# Designing a minibinder for a sigma factor 70 region 4 protein

The target is an RNA polymerase sigma factor 70 region 4 type 2 domain-containing protein from a Marinimicrobia bacterium.

Target sequence: MAQYVHLDQVPDTGYVETSREKEWRKEEVWAAVGRLPTKQRLVVMMRISQALPFKDIGNILDITEGSAKVNYHHGIKRVKLLLGNNQ

Starting binder: DDDIEELLRERFKERPDEKSREILKLLAELAKAKKEAEKADDPDRDKVRPKIPRLASEAKNLLEEMAKENDDPYMRDFYEILFQVLIAAAND

Computed backbone of the complex, before any changes:
Amino acid sequence: MAQYVHLDQVPDTGYVETSREKEWRKEEVWAAVGRLPTKQRLVVMMRISQALPFKDIGNILDITEGSAKVNYHHGIKRVKLLLGNNQ
Amino acid sequence: DDDIEELLRERFKERPDEKSREILKLLAELAKAKKEAEKADDPDRDKVRPKIPRLASEAKNLLEEMAKENDDPYMRDFYEILFQVLIAAAND
Repeated sequence: MAQYVHLDQVPDTGYVETSREKEWRKEEVWAAVGRLPTKQRLVVMMRISQALPFKDIGNILDITEGSAKVNYHHGIKRVKLLLGNNQ
Repeated sequence: DDDIEELLRERFKERPDEKSREILKLLAELAKAKKEAEKADDPDRDKVRPKIPRLASEAKNLLEEMAKENDDPYMRDFYEILFQVLIAAAND
């Protein structure tokens, strides 16, 4: 007998409609950020946690402001993919 | 992309701790001191370089405190990486 947890109705379901992915668990969000390549992870965390301008992030990491912006956008895109959005 | 950014900010709002902000401030001060030391002629470097070991030591102490209090492995990994960045900045 195969149990289909996808129907999912199994696990803890009951909630699906709210704003969808806004109910992602803290662990899933942190896990996704933790899986980023090191530079992307640092840029995302510095940008979100302290709202540092990309110029300052670049100075800390010894990269250009443009490179910091690119790493941020790649990091956000990768987090989105890891969380299972339609990306 | 804005949706993911809001999600991340909400997670940090639940959690940003004072030590995380202090470490980032120390990193910014280290980066500034390092740039000043690299740019300055030798006399000014002697004034700036003593700050670098002190700032690195302060960040190391904060990281050790966070390791005792924080059992979130992702934040610990982030802080460990920050420490490595501090060490690289201090050694240049």

Every structure and binding outcome here is a computed prediction, and none comes from an experiment.

## Around the target's Trp30 and Gln50

Problem: In the first step, does the binder mutation Tyr74→Val reduce predicted affinity for the target?

Solution: No, it raises it greatly. Tyr74, in binder helix 4, lies against target Trp30 and Ala31. Valine keeps Trp30 and meets target Gly34 and Met45 in place of Ala31. A compact hydrophobic side chain probably fits this surface better than a long aromatic one. This variant becomes the working design.

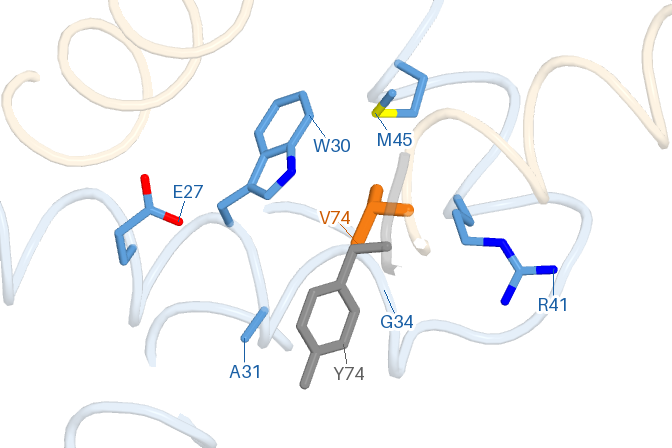
Tyr74→Val near target Trp30, Ala31, Gly34 and Met45, with the old side chain gray, the new one orange and target residues blue. Each close-up shows one of several predicted models, with close polar atoms joined by dashes; only those that persist from model to model count as bonds in the text.

Problem: What verdict would you give Asp3→Ser, Leu7→Ile, Leu8→Ile and Arg11→Lys, all in binder helix 1?

Solution: Unfavourable; predicted binding goes down. Leu8 nestles among target Val29, Trp30, Val33 and Ile48, whereas isoleucine reaches only Val33 and Ile48. Lys11 preserves the salt bridge to target Glu27 but loses Lys26. Ile7 trades target Lys22 and Arg25 for Val29, and position 3 makes no lasting contact either way. Thinner packing may be responsible, though no mutation is tested alone. The working design stays.

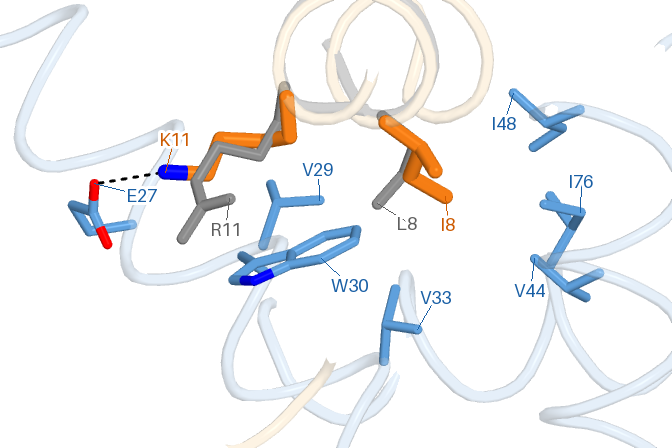
Leu8→Ile and Arg11→Lys beside target Glu27, Val29, Trp30, Val33 and Ile48.

Problem: After Arg21→Gln, Lys25→Tyr, Ala31→Ser and Lys32→Leu in binder helix 2, is the binder predicted to attach better?

Solution: No, it attaches far less well in the model. Arg21 hydrogen-bonds to the backbone of target Ser49 and Gln50, while the shorter glutamine merely rests against Gln50. Tyr25 gives up target Ala51, Ser31 only grazes target Asn59 and Ile60, and position 32 stays off the interface. These losses plausibly add up, and the set is dropped.

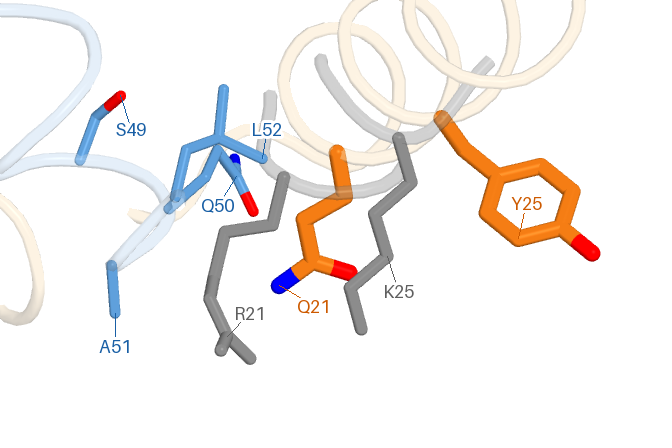
Arg21→Gln and Lys25→Tyr near target Ser49, Gln50, Ala51 and Leu52.

Problem: Does Leu8→Val reduce the binder's predicted affinity?

Solution: Yes, it reduces it sharply. Valine retains target Ile48 but loses Val29, Trp30 and Val33. Both side chains are hydrophobic, so the likely issue is reach: valine is one carbon smaller and branches close to the backbone, leaving the pocket underfilled. Leu8 stays.

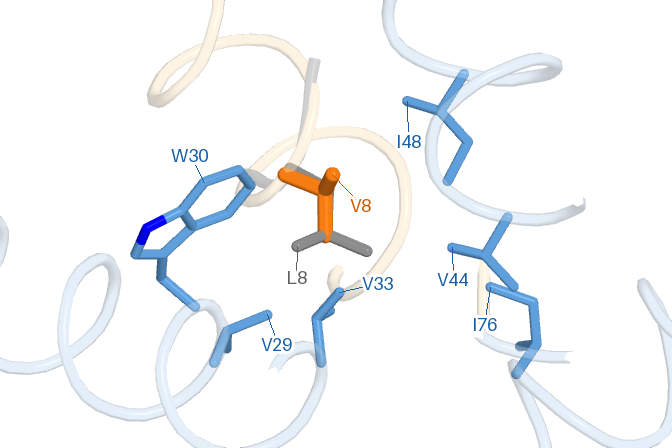
Leu8→Val among target Val29, Trp30, Val33 and Ile48.

## The target's Met46 and Ile60 surfaces and their neighbours

Problem: What verdict would you give Glu5→Leu, Arg9→Glu, Arg11→Tyr and Leu24→Pro?

Solution: Very unfavourable; predicted binding plunges, and the model cannot place the binder reliably. In the working design, Glu5 hydrogen-bonds to target Tyr72, Arg9 leans on target Ile48 and Gln50, and Arg11 pairs with target Glu27. Leu24 covers target Met46, Ala51 and Leu52. The mutations remove polar partners, and proline may also disrupt helix 2. None is kept.

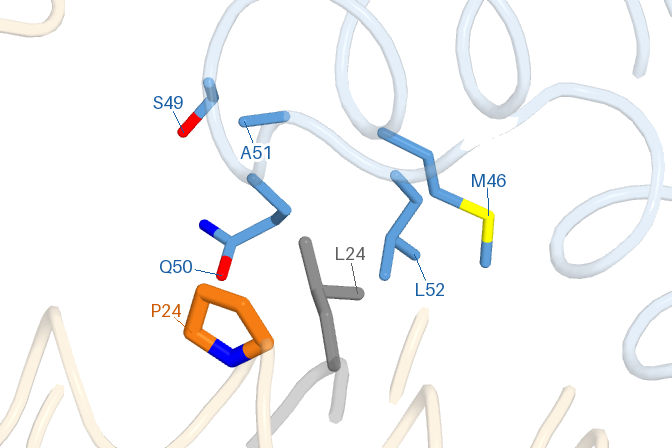
Leu24→Pro with target Met46, Ala51 and Leu52.

Problem: With Leu27→Tyr, Lys32→Ile, Asp72→Glu and Phe78→Met, should we expect the binder to attach better?

Solution: No, it is predicted to attach much less well, and no trustworthy arrangement emerges. Beforehand, Leu27 touches target Ile60, Asp72 hydrogen-bonds to target Trp30, and Lys32 has no stable partner. Phe78 spans target Leu42, Met45 and Met46. Exchanging that rigid ring for flexible methionine could be costly, but the cause remains unresolved. The working design stands.

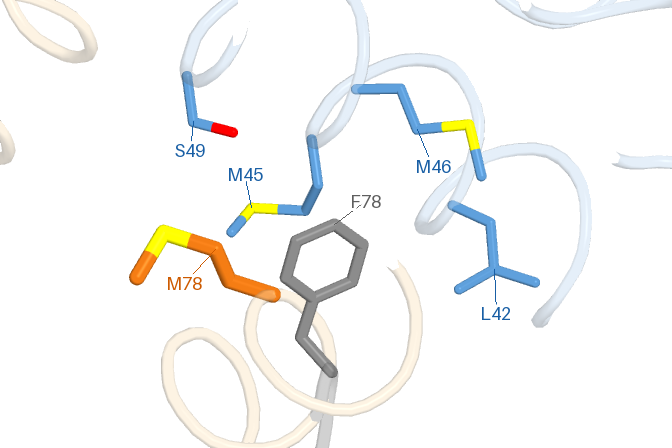
Phe78→Met by target Leu42, Met45 and Met46.

Problem: Do Asp1→Ser, Leu27→Tyr, Ala28→Gly and Val85→Asn reduce predicted affinity?

Solution: Yes, by a large margin. Ser1 loses the salt bridge to target Lys80. Tyr27 still meets target Ile60, but Gly28 loses alanine's contact with target Asp56 and only skims Ile60. At position 85, a light touch on Ile60 gives way to polar asparagine brushing target Leu42 and Leu61. Glycine may also loosen helix 2. The set is discarded.

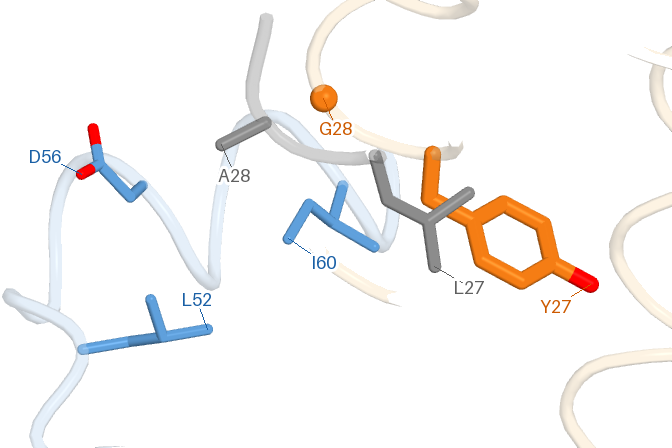
Ala28→Gly and Leu27→Tyr near target Leu52, Asp56 and Ile60.

Problem: What verdict would you give Ala28→Lys on its own?

Solution: Unfavourable; predicted binding goes down. Lysine keeps alanine's contacts with target Asp56 and Ile60 and adds a salt bridge to Asp56, so the local contacts do not explain the decline. In general, an exposed salt bridge may fail to repay the cost of immobilising a long side chain. The working design keeps alanine.

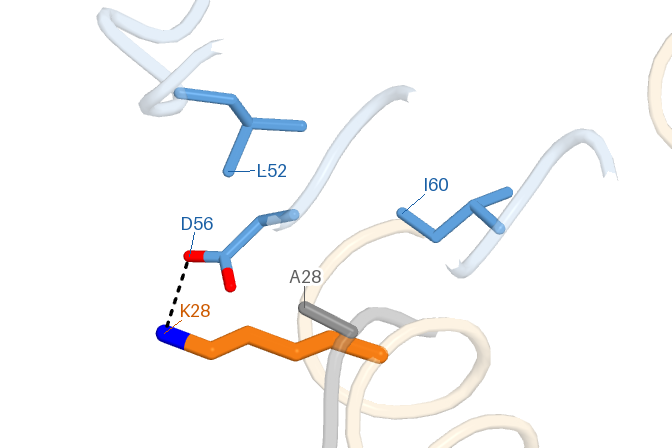
Ala28→Lys beside target Asp56 and Ile60.

## Binder helix 1 and the surrounding interface

Problem: Is the binder predicted to attach better after Leu8→Lys, Glu10→Leu, Lys25→Pro and Leu27→Ala?

Solution: No, predicted attachment is far weaker, with no dependable placement on the target. Lys8 would bring a charge into leucine's hydrophobic pocket, and Leu10 cannot replace glutamate's salt bridge to target Lys22. Pro25 could kink helix 2 where lysine meets target Ala51, while Ala27 offers less surface to target Ile60. Any of these could contribute, and none goes forward.

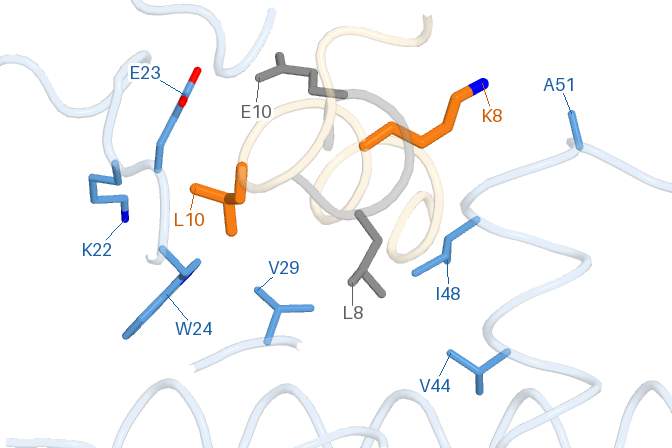
Leu8→Lys and Glu10→Leu with target Lys22, Val29, Val44 and Ile48.

Problem: Do Leu7→Ile, Phe12→Ser, Ala28→Lys and Ile81→Asp reduce predicted affinity?

Solution: No, they raise it. Ile7 keeps target Lys26 and exchanges Lys22 and Arg25 for Val29. Ser12 swaps phenylalanine's packing against target Trp30, Ile48 and Ser49 for a hydrogen bond to the Ser49 backbone. Lys28 again pairs with target Asp56. Asp81, in helix 4, keeps isoleucine's contact with target Leu42 while adding Thr38 and a salt bridge to Arg41. Binder Arg15 also gains salt bridges to target Glu23 and Glu27.

Better polar matching may explain the gain, but it belongs to the combination, especially since Lys28 alone is unfavourable. All four mutations enter the working design.

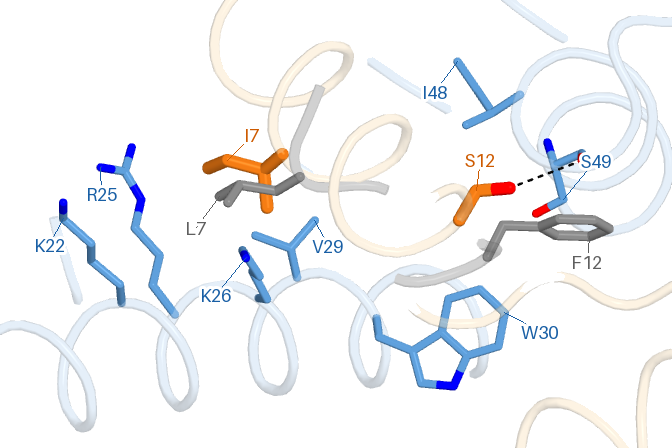
Leu7→Ile and Phe12→Ser near target Lys26, Val29, Trp30, Ile48 and Ser49.

Problem: What verdict would you give Asp1→Gln, Ile7→Tyr, Arg21→Gln and Ala31→Asn?

Solution: Unfavourable; predicted binding falls. Gln1 forfeits the salt bridge to target Lys80, and Tyr7 leaves target Lys26 and Val29 for Lys22. Gln21 hydrogen-bonds to target Gln50, and Asn31 to the backbone of target Asn59 and Ile60, where their predecessors make only glancing contact. The new bonds apparently do not offset the losses, so the working design is unchanged.

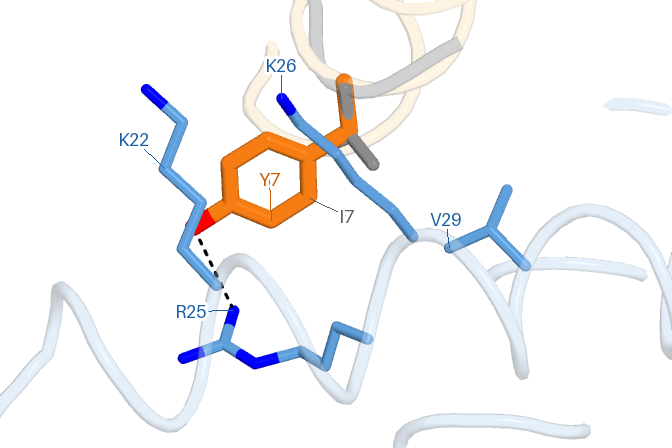
Ile7→Tyr beside target Lys22, Lys26 and Val29.

## The Leu42 patch and the interface rim

Problem: After Phe78→Tyr, is the binder expected to attach better?

Solution: No, the prediction is about as before. Tyrosine still covers target Leu42 and Met45, though it loses Met46. The shared aromatic ring probably does most of the work, with the hydroxyl adding no new bond. Phe78 remains.

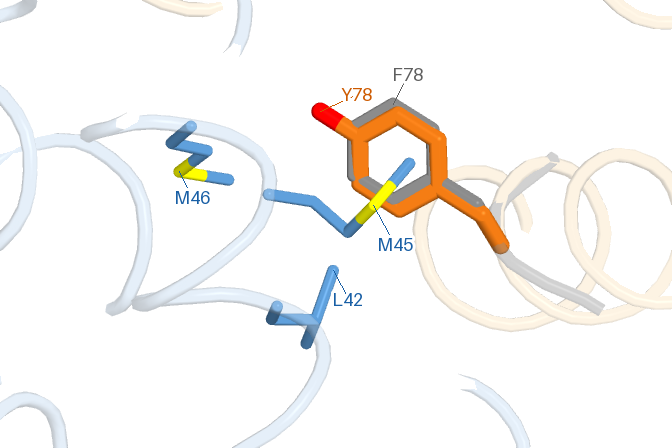
Phe78→Tyr against target Leu42, Met45 and Met46.

Problem: Does Ser20→Leu, in binder helix 2, reduce predicted affinity?

Solution: No, it leaves it roughly as is. Serine scarcely reaches target Gln50, while leucine settles against it. Covering a polar side chain with a hydrophobic one probably earns little. Ser20 is retained.

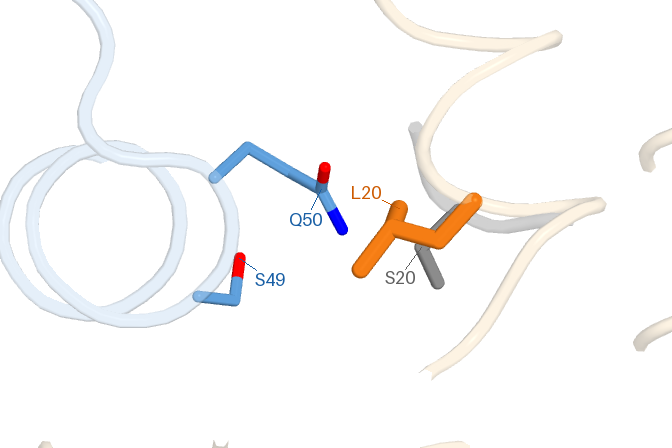
Ser20→Leu near target Ser49 and Gln50.

Problem: What verdict would you give Glu14→Phe, at the end of binder helix 1?

Solution: Unfavourable; predicted binding drops. Glu14 forms a salt bridge with target Lys26, despite lying near the like charge of target Glu23. Phenylalanine finds no lasting partner. Binder Glu10 picks up Lys26, but binder Ser12 loses its bond to target Ser49, and binder Arg15 its bridge to Glu23. This charged rim seems ill suited to a hydrophobic ring, and Glu14 stays.

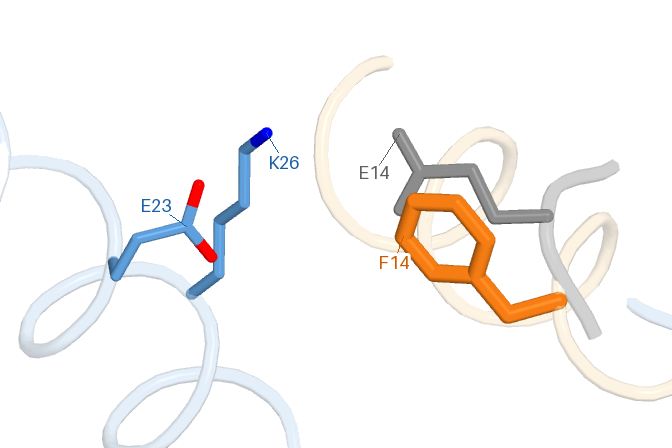
Glu14→Phe with target Glu23 and Lys26.

Problem: Does the model have the binder attaching better after Glu38→Arg in helix 2?

Solution: No, predicted attachment is much the same. Neither side chain holds any contact with the target, which probably explains why reversing the charge matters so little. The mutation is not adopted.

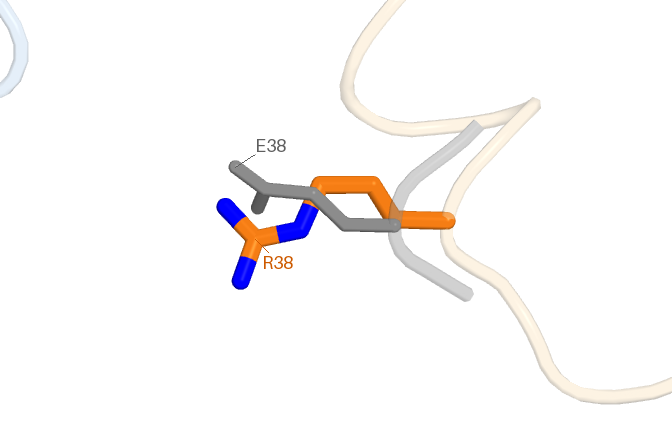
Glu38→Arg, with no target residue close enough to be drawn.

Problem: Does Asp72→Glu, in the binder loop before helix 4, reduce predicted affinity?

Solution: No, it leaves it essentially unchanged. Glutamate preserves the hydrogen bond to target Trp30, although aspartate's packing against it is lost. Either carboxylate appears able to serve here. Asp72 stays.

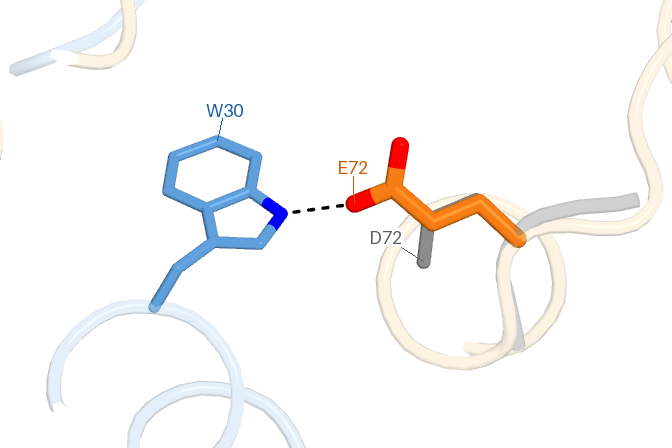
Asp72→Glu beside target Trp30.

Problem: What verdict would you give Asp81→Asn?

Solution: Neutral; predicted binding is flat. Asparagine replaces the salt bridge to target Arg41 with a hydrogen bond, keeping Leu42 and losing Thr38. This suggests that a neutral polar partner can satisfy Arg41 about as well as a charged one. The working design keeps Asp81.

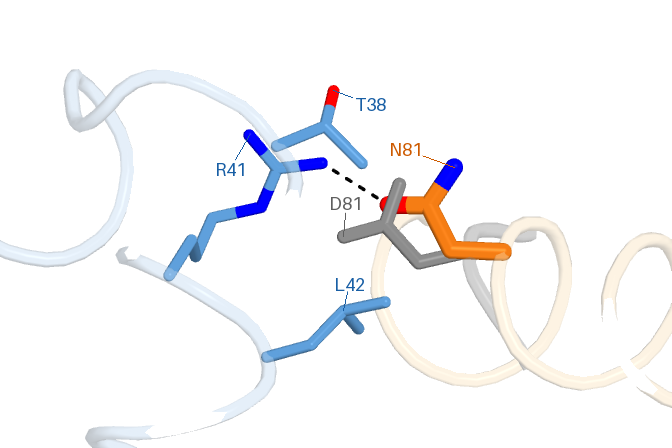
Asp81→Asn near target Thr38, Arg41 and Leu42.

Problem: After Leu8→Asp, Ser20→Tyr, Leu24→Gln and Val85→Phe, is the binder predicted to attach better?

Solution: No, it attaches far less well in the model, and shifts on the target. Of leucine's pocket contacts, Asp8 keeps only target Ile48. Gln24 trades packing against target Met46, Gln50 and Leu52 for a hydrogen bond to the Gln50 backbone. Tyr20 bonds to the backbone of target Ser49, and Phe85 keeps target Leu61 while exchanging Ile60 for Leu42. Losing both hydrophobic leucines is a plausible cause, though neither mutation is isolated. The set is rejected.

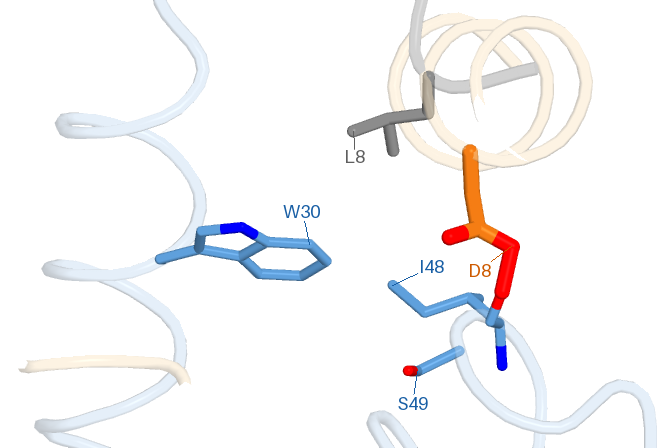
Leu8→Asp near target Trp30, Ile48 and Ser49, with the old binder laid onto the new pose.

## What this target wants from a binder

The best design carries Tyr74→Val, Leu7→Ile, Phe12→Ser, Ala28→Lys and Ile81→Asp. It is predicted to bind far better than the starting binder, with a confidently modelled interface.

Final binder: DDDIEEILRERSKERPDEKSREILKLLKELAKAKKEAEKADDPDRDKVRPKIPRLASEAKNLLEEMAKENDDPVMRDFYEDLFQVLIAAAND

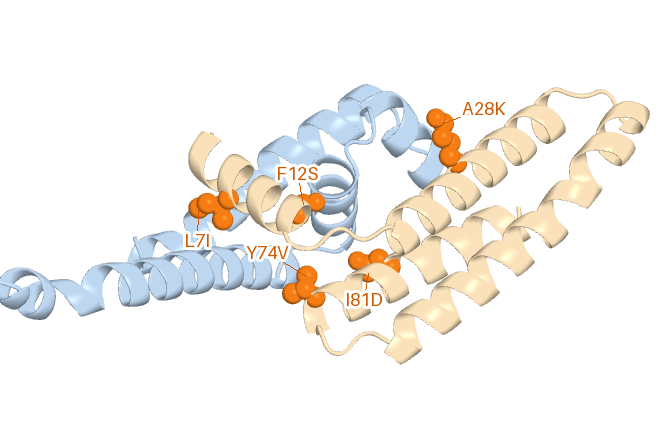
The whole final complex, with the target pale blue, the binder pale orange and side chains that differ from the start as orange spheres.

The predictions favour hydrophobic side chains of the right shape at the centre. The clearest cases are binder Leu8, filling the pocket of target Val29, Trp30, Val33 and Ile48, and compact Val74 against target Trp30, Gly34 and Met45. Position 78 takes either phenylalanine or tyrosine over target Leu42 and Met45. Binder Leu24 and Leu27 cover the target's Met46, Leu52 and Ile60, though their importance is inferred only from combined mutations.

Around that centre, the predictions favour matched polar partners: binder Glu14 for target Lys26, a carboxylate at binder position 72 for target Trp30, and aspartate or asparagine at binder position 81 for target Arg41. Binder Asp1, Glu5 and Arg11 also remain paired with target Lys80, Tyr72 and Glu27, respectively, but are not tested singly. Binder positions 20 and 38 tolerate the substitutions tried.

The predictions argue against shrinking Leu8 or placing a hydrophobic ring at position 14. Charges at position 8, and proline or glycine in helix 2, appear only in combinations with much weaker predicted binding. An added salt bridge or hydrogen bond is no guarantee of improvement, and the predictions favour keeping the hydrophobic centre well filled.